A helical minibinder for a START-like domain protein from Bacteroidota

The site on this START-like domain-containing protein from Bacteroidota poses a mixed chemical problem. Tryptophan and leucine side chains lie among acids, amides and an arginine, so a binder has to cover greasy surface without leaving polar neighbors short of partners. The structures and binding effects described here are predictions, plausible but never measured.

The target sequence is MAAKKQQYQLEFVLSYSSFSALWDMISTPEGLEAWFADKAERTENNAIRFEWGGQQQTANIKNIKTNEYARFHWEDTPEKYFFEFRLAKNELTGELTLIITDFAFPDDMDDEKQLWESCVSNLCRVLGM

The starting binder, 75 residues long, is LLRKELRMTNLAQALMILKLRYRETMRRYNEGGDPADARMADKLARMYGATLVKYEEAVVAVKVGEAEAAREANN

Predicted starting complex, target first:
Amino acid sequence: MAAKKQQYQLEFVLSYSSFSALWDMISTPEGLEAWFADKAERTENNAIRFEWGGQQQTANIKNIKTNEYARFHWEDTPEKYFFEFRLAKNELTGELTLIITDFAFPDDMDDEKQLWESCVSNLCRVLGM
Amino acid sequence: LLRKELRMTNLAQALMILKLRYRETMRRYNEGGDPADARMADKLARMYGATLVKYEEAVVAVKVGEAEAAREANN
């Protein structure tokens, strides 16, 4: 009987005003290499090869809707799973929100959330926040 | 010091990623018994050990940098 991952979502309100700069950071290999991974390289199969401490993991690009979201699929996981970065702007305050959707086994949920929090902390540091 | 802290943080992230991939691979092996999953789990465990050594070195480098900064602030 195969264990199933559960979908979860994290929201990060960012005190940063440049929507286009943040969009580039979450939607391009060059941007992702600045905060998400040590290295990020586009492959010829519409995928990005990431690296952390010498360990590689490839994500297929499922869809990128410009200025809305970028959705990826870890190539070694079932097709129904994905991770996604979505940007939203609060029209009243001008604040930007990064919304991360991901899937995790229940036993790994806290560790997965902690990893995302660490990654977003890197993003904030790179953006000067 | 900031560069040393970023390297330490990146290695900590790498360790967490390897831990999570190892657990996921072992779940798959326990369900299906595929020898390829056992080989991948072994590879991930070896990479974890190697990465841990680099992480421990990075922690020491940050502590040395903090001590140097403290001495400079006292001059």

The binder meets the site mainly with its first helix. Its A14 and I17 rest against target W52, while its K19, R23 and R27 reach the target's acidic D108 and D111. Each step is compared with the current lead, initially this design.

The first step, binder E31->V, leaves the calculation essentially indifferent. The glutamate lies against target A2, whereas the shorter valine only grazes M1 and A2. The lead is unchanged.

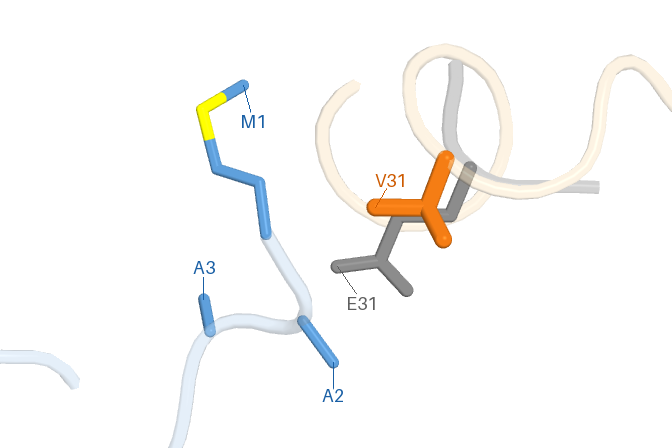
E31->V near target M1, A2 and A3, with the old side chain gray, the new one orange and target residues blue. In every panel, a dashed line is a polar contact in that particular model; the description keeps to bonds found in a majority of the models.

E31->W also comes out about even. Tryptophan makes fuller contact with target M1 and A2, but covering the end of the target chain seems to be worth little. E31 stays.

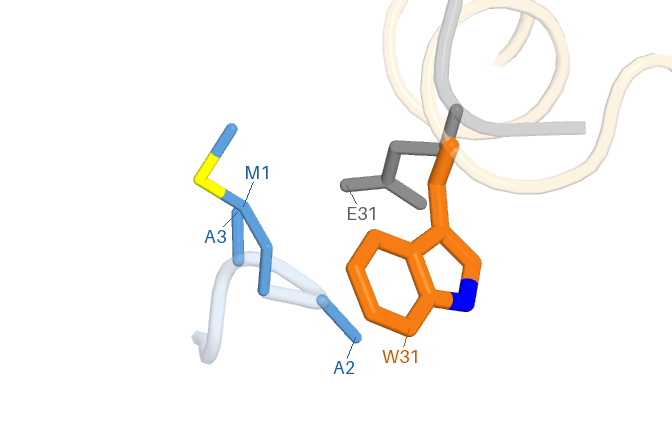
E31->W with target M1, A2 and A3.

R27->I is disfavored by the calculation. Arginine lies along target F105 and forms a salt bridge with D108; isoleucine does neither and merely brushes A3. The binder moves, gaining contacts with target N122 and R125 but losing others with L115, D111 and F105. A long, positive side chain probably suits this acidic edge better, and R27 is retained.

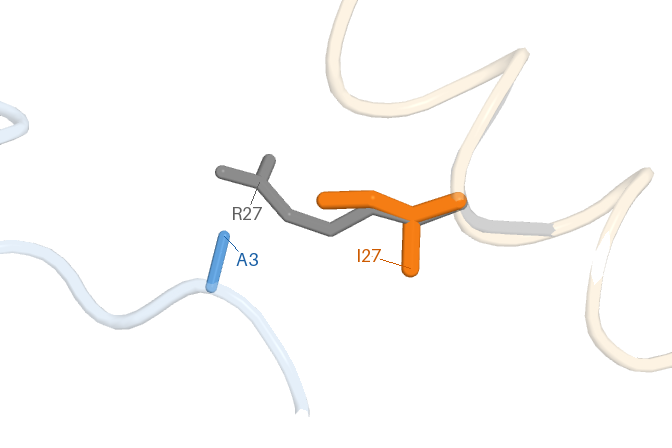
R27->I near target A3, with the old binder laid onto the new pose.

M47->Y, on the binder's second helix, makes no appreciable difference. Either side chain leans on target Q55, and binder E31 slips away from target A2 at no evident cost. Methionine remains.

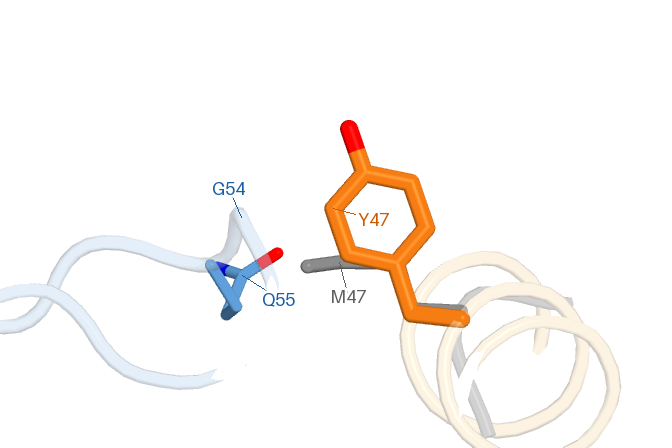
M47->Y beside target G54 and Q55.

The calculation favors L20->K. Leucine sits against target D108 and E112, offering hydrocarbon to carboxylates, whereas lysine forms a salt bridge with E112, a likely source of the gain. The binder also resettles: its L2 reaches target R125 and V126 and its E5 pairs with R125, while the links from I17 to target L115, R23 to target D111 and E24 to target K5 disappear. This variant becomes the current lead.

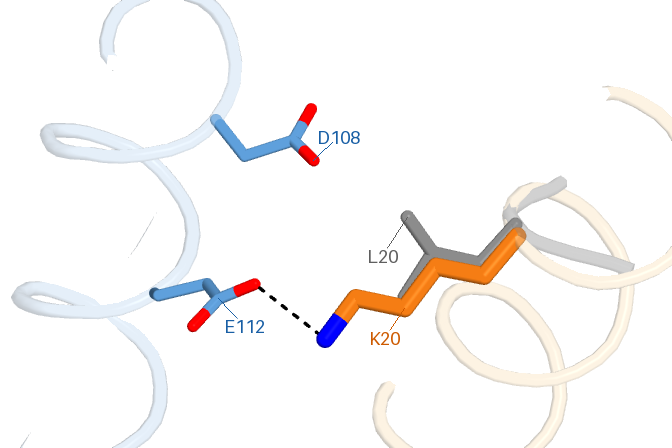
L20->K with target D108 and E112, the old binder laid onto the new pose.

R28->E is strongly disfavored, and the binder can no longer be placed reliably on the target. R28 has no persistent target partner, so contacts do not explain this. Reversing its charge might disturb the binder's own helix or weaken attraction to the acidic surface. The substitution is dropped.

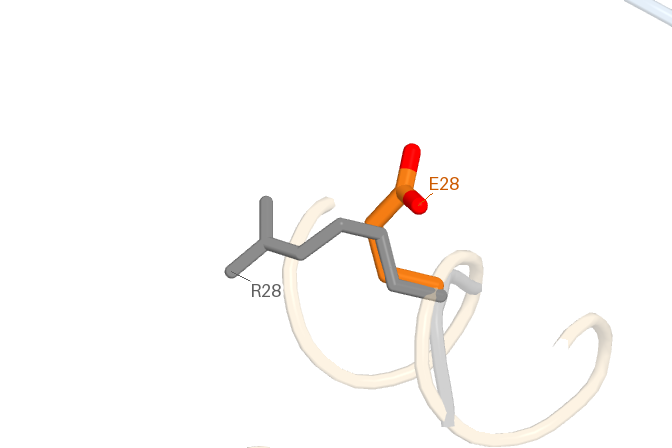
R28->E, with the variant laid onto the earlier design's pose and no target residue close enough to draw.

M8->E is disfavored by the calculation. Neither residue keeps contact with the target, so the interface offers no direct explanation, and M8 stays.

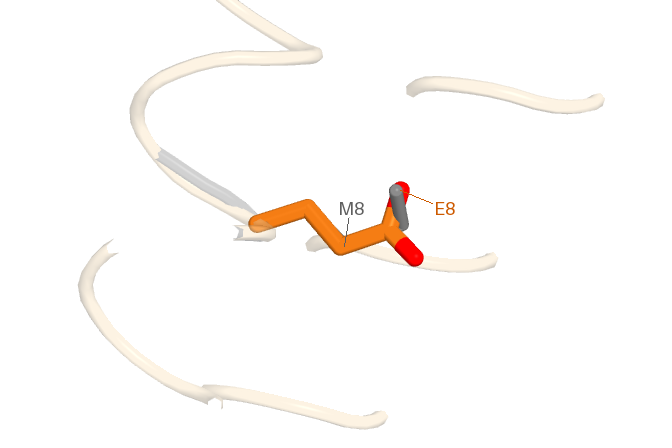
M8->E, with the old binder laid onto the new pose and no target residue near enough to show.

With E5->F, the design is strongly disfavored. Phenylalanine still lies against target R125 but cannot form the glutamate's salt bridge, and binder R21 loses a hydrogen bond to target Q55. These losses may contribute, though they need not be the whole explanation. The lead keeps E5.

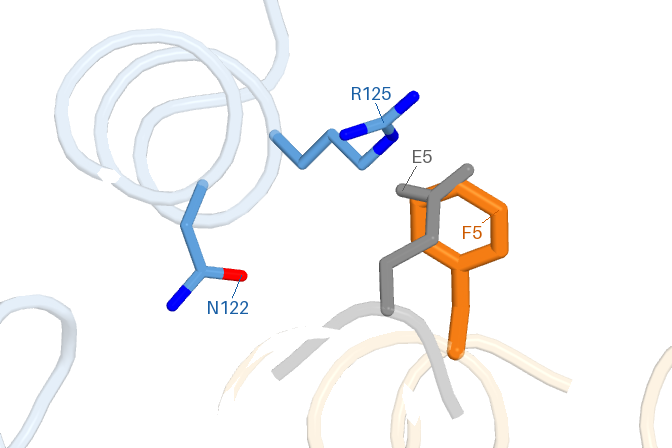
E5->F beside target N122 and R125.

K19->R is heavily disfavored by the calculation. In the current lead the lysine pairs with target D108; arginine pairs with D111 instead, and the binder is displaced. New contacts form with target N122, C119 and E112, but binder L2 leaves V126, T9 leaves S118 and E5 loses its bridge to R125. The charge is the same, so side-chain shape and reach probably matter here. Lysine is kept.

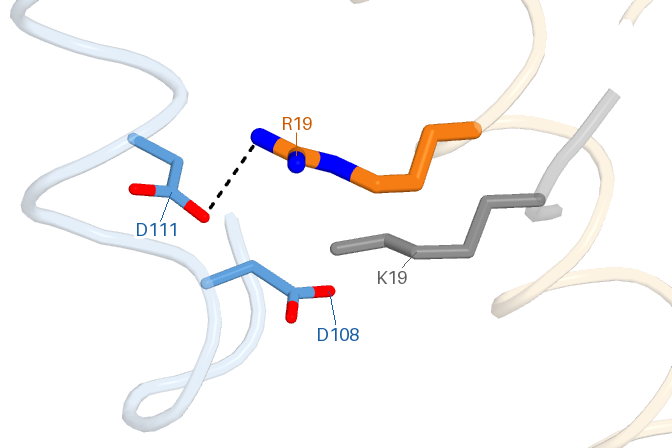
K19->R with target D108 and D111.

The calculation disfavors T9->L. Threonine fits against target S118 and C119 and hydrogen bonds to N122, while leucine, larger and without a hydroxyl, lies against R125 instead. The binder slides, picking up contacts with target L115 and E112 and a hydrogen bond from its Q13 to N122, but its L2 and L6 lose their hold on that end of the target helix. This spot appears to suit a small polar residue, and T9 stays.

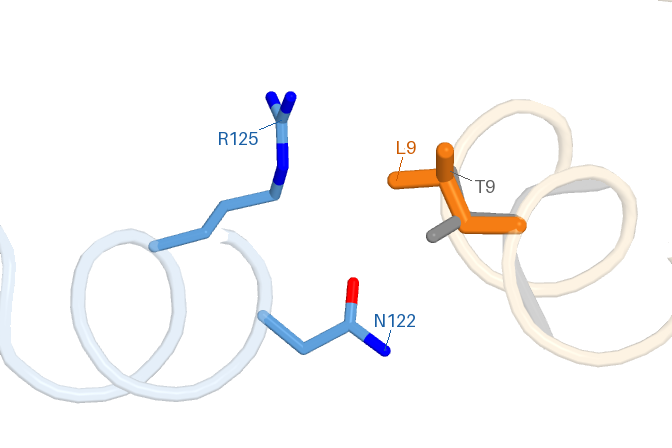
T9->L near target N122 and R125, with the old binder laid onto the new pose.

E5->V is disfavored and is not carried forward. Valine touches target R125 without offering it any polar partner. Its branched side chain is also a poor helix former, which could add to the cost.

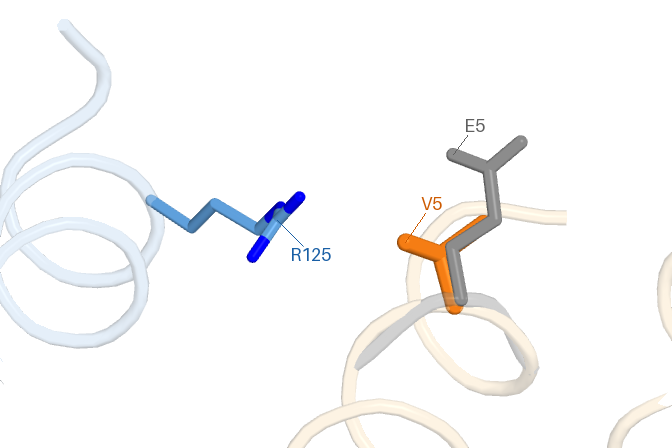
E5->V beside target R125, with the old binder laid onto the new pose.

R23->M is favored by the calculation. Arginine's salt bridge with target D108 disappears, methionine finds no lasting partner, and binder R21 loses its hydrogen bond to target Q55. The contacts do not account for the gain, though they suggest that this bridge is dispensable. The current lead now carries M23.

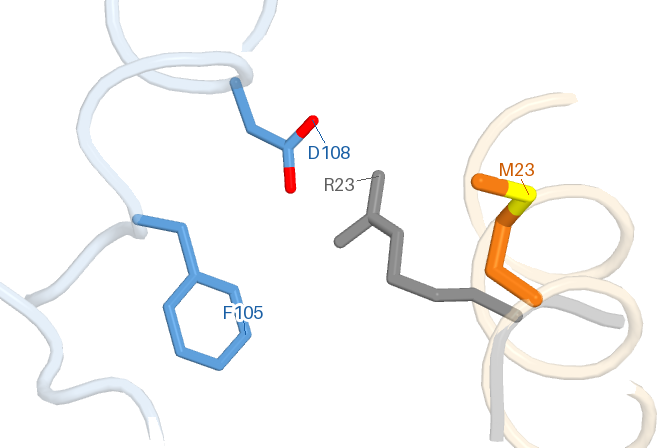
R23->M with target F105 and D108.

Q13->K is favored and joins the current lead. Both side chains lie against target W52 and L115. Lysine's longer hydrocarbon stem may suit those nonpolar surfaces, and its charge may be drawn to the tryptophan ring, but no new contact confirms either idea.

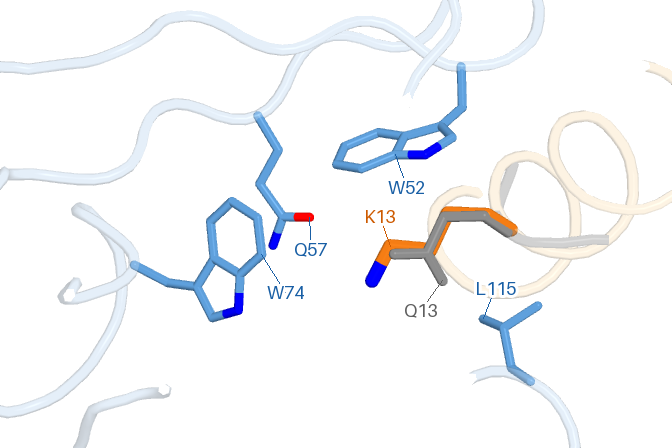
Q13->K among target W52, Q57, W74 and L115.

L2->M is neutral in the calculation. Methionine covers target R125 and V126 as leucine does, and binder E5 settles closer against R125. Either hydrophobic residue seems adequate, so L2 remains.

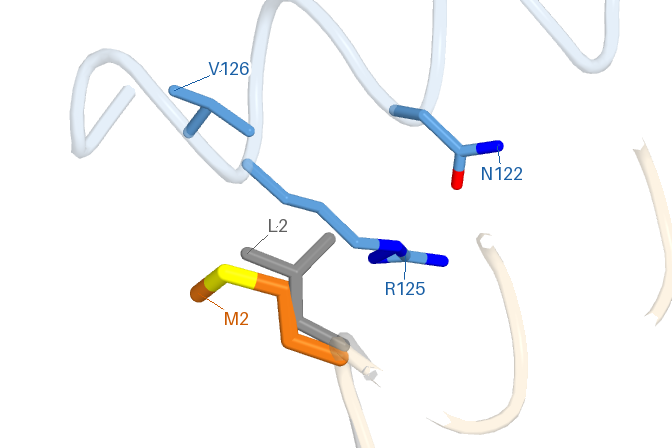
L2->M near target N122, R125 and V126.

A14->F is strongly disfavored. Alanine sits directly against target W52; phenylalanine extends to Q55 and Q57 as well, and the binder is repositioned. Contacts with target F36 and W74 appear, but binder N10 leaves D38, L6 moves from W35 to V126, and L2 leaves V126. The ring is probably too bulky for so close an approach, and alanine is kept.

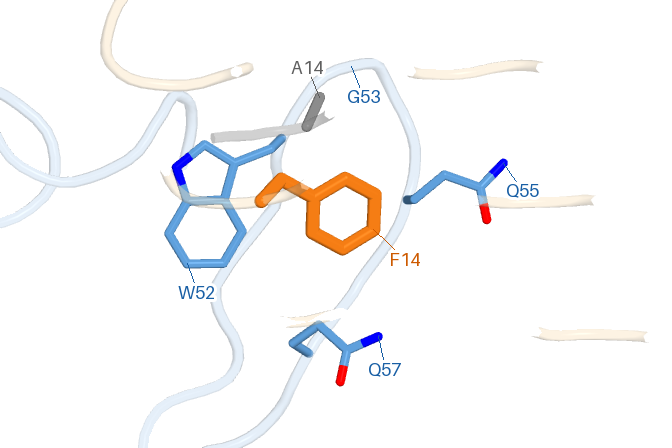
A14->F with target W52, G53, Q55 and Q57.

The combination of E5->Y, M23->R, E24->K and K54->E is favored by the calculation and becomes the current lead. Tyrosine lies against target R125 in place of the salt bridge, the restored R23 pairs with D108, and K24 just reaches D76. Position 54 stays clear of the target. Binder K19 now bridges to target D108 and D111, T9 gains a hydrogen bond to S118, and M16 leaves L115. No single substitution can be credited. Still, the bridge from position 5 is evidently not essential here, even though the similar phenylalanine fares badly on its own.

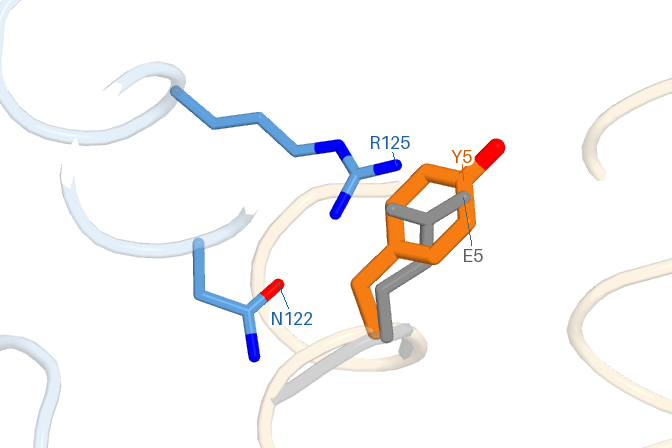
E5->Y beside target N122 and R125.

This design is the best overall, strongly favored over the start and with a confidently predicted interface. It carries Y5, K13, K20, K24 and E54, with position 23 back at arginine.

Its sequence is LLRKYLRMTNLAKALMILKKRYRKTMRRYNEGGDPADARMADKLARMYGATLVEYEEAVVAVKVGEAEAAREANN

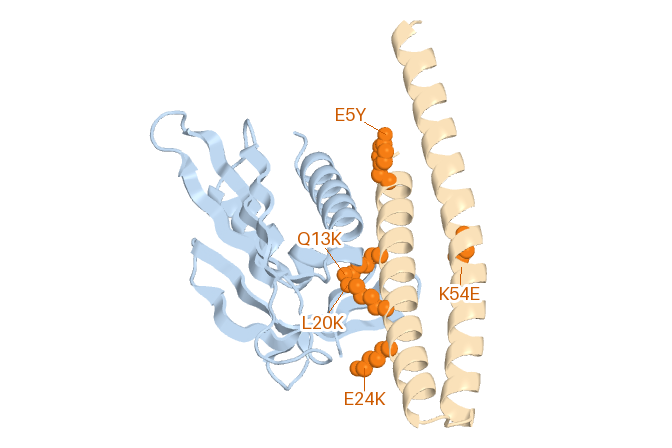
The final complex, with the target pale blue, the binder pale orange and side chains that differ from the start as orange spheres.

For this target, the predictions favor a helix that runs from hydrophobic and small polar contacts to a basic stretch. At one end, binder leucine or methionine at position 2 covers target R125 and V126, and L6 meets W35 and N122. Position 5 faces R125 with glutamate or, in the final combination, tyrosine. Binder T9 hydrogen bonds to target S118 and N122, and N10 to D38. In the middle, target W52 is best served by lysine at 13 and a small residue at 14, flanked by binder I17, while L18 and R21 engage target Q55. The acids D108, D111 and E112 call for lysine at binder positions 19 and 20; arginine at 23 appears optional.

The predictions argue against bulk at binder positions 9 and 14, arginine at 19, phenylalanine or valine alone at 5, and isoleucine in place of R27. They also disfavor glutamate at 8 and especially at 28, although neither position holds the target directly. The larger side chains tried at 31 and 47 bring no predicted benefit.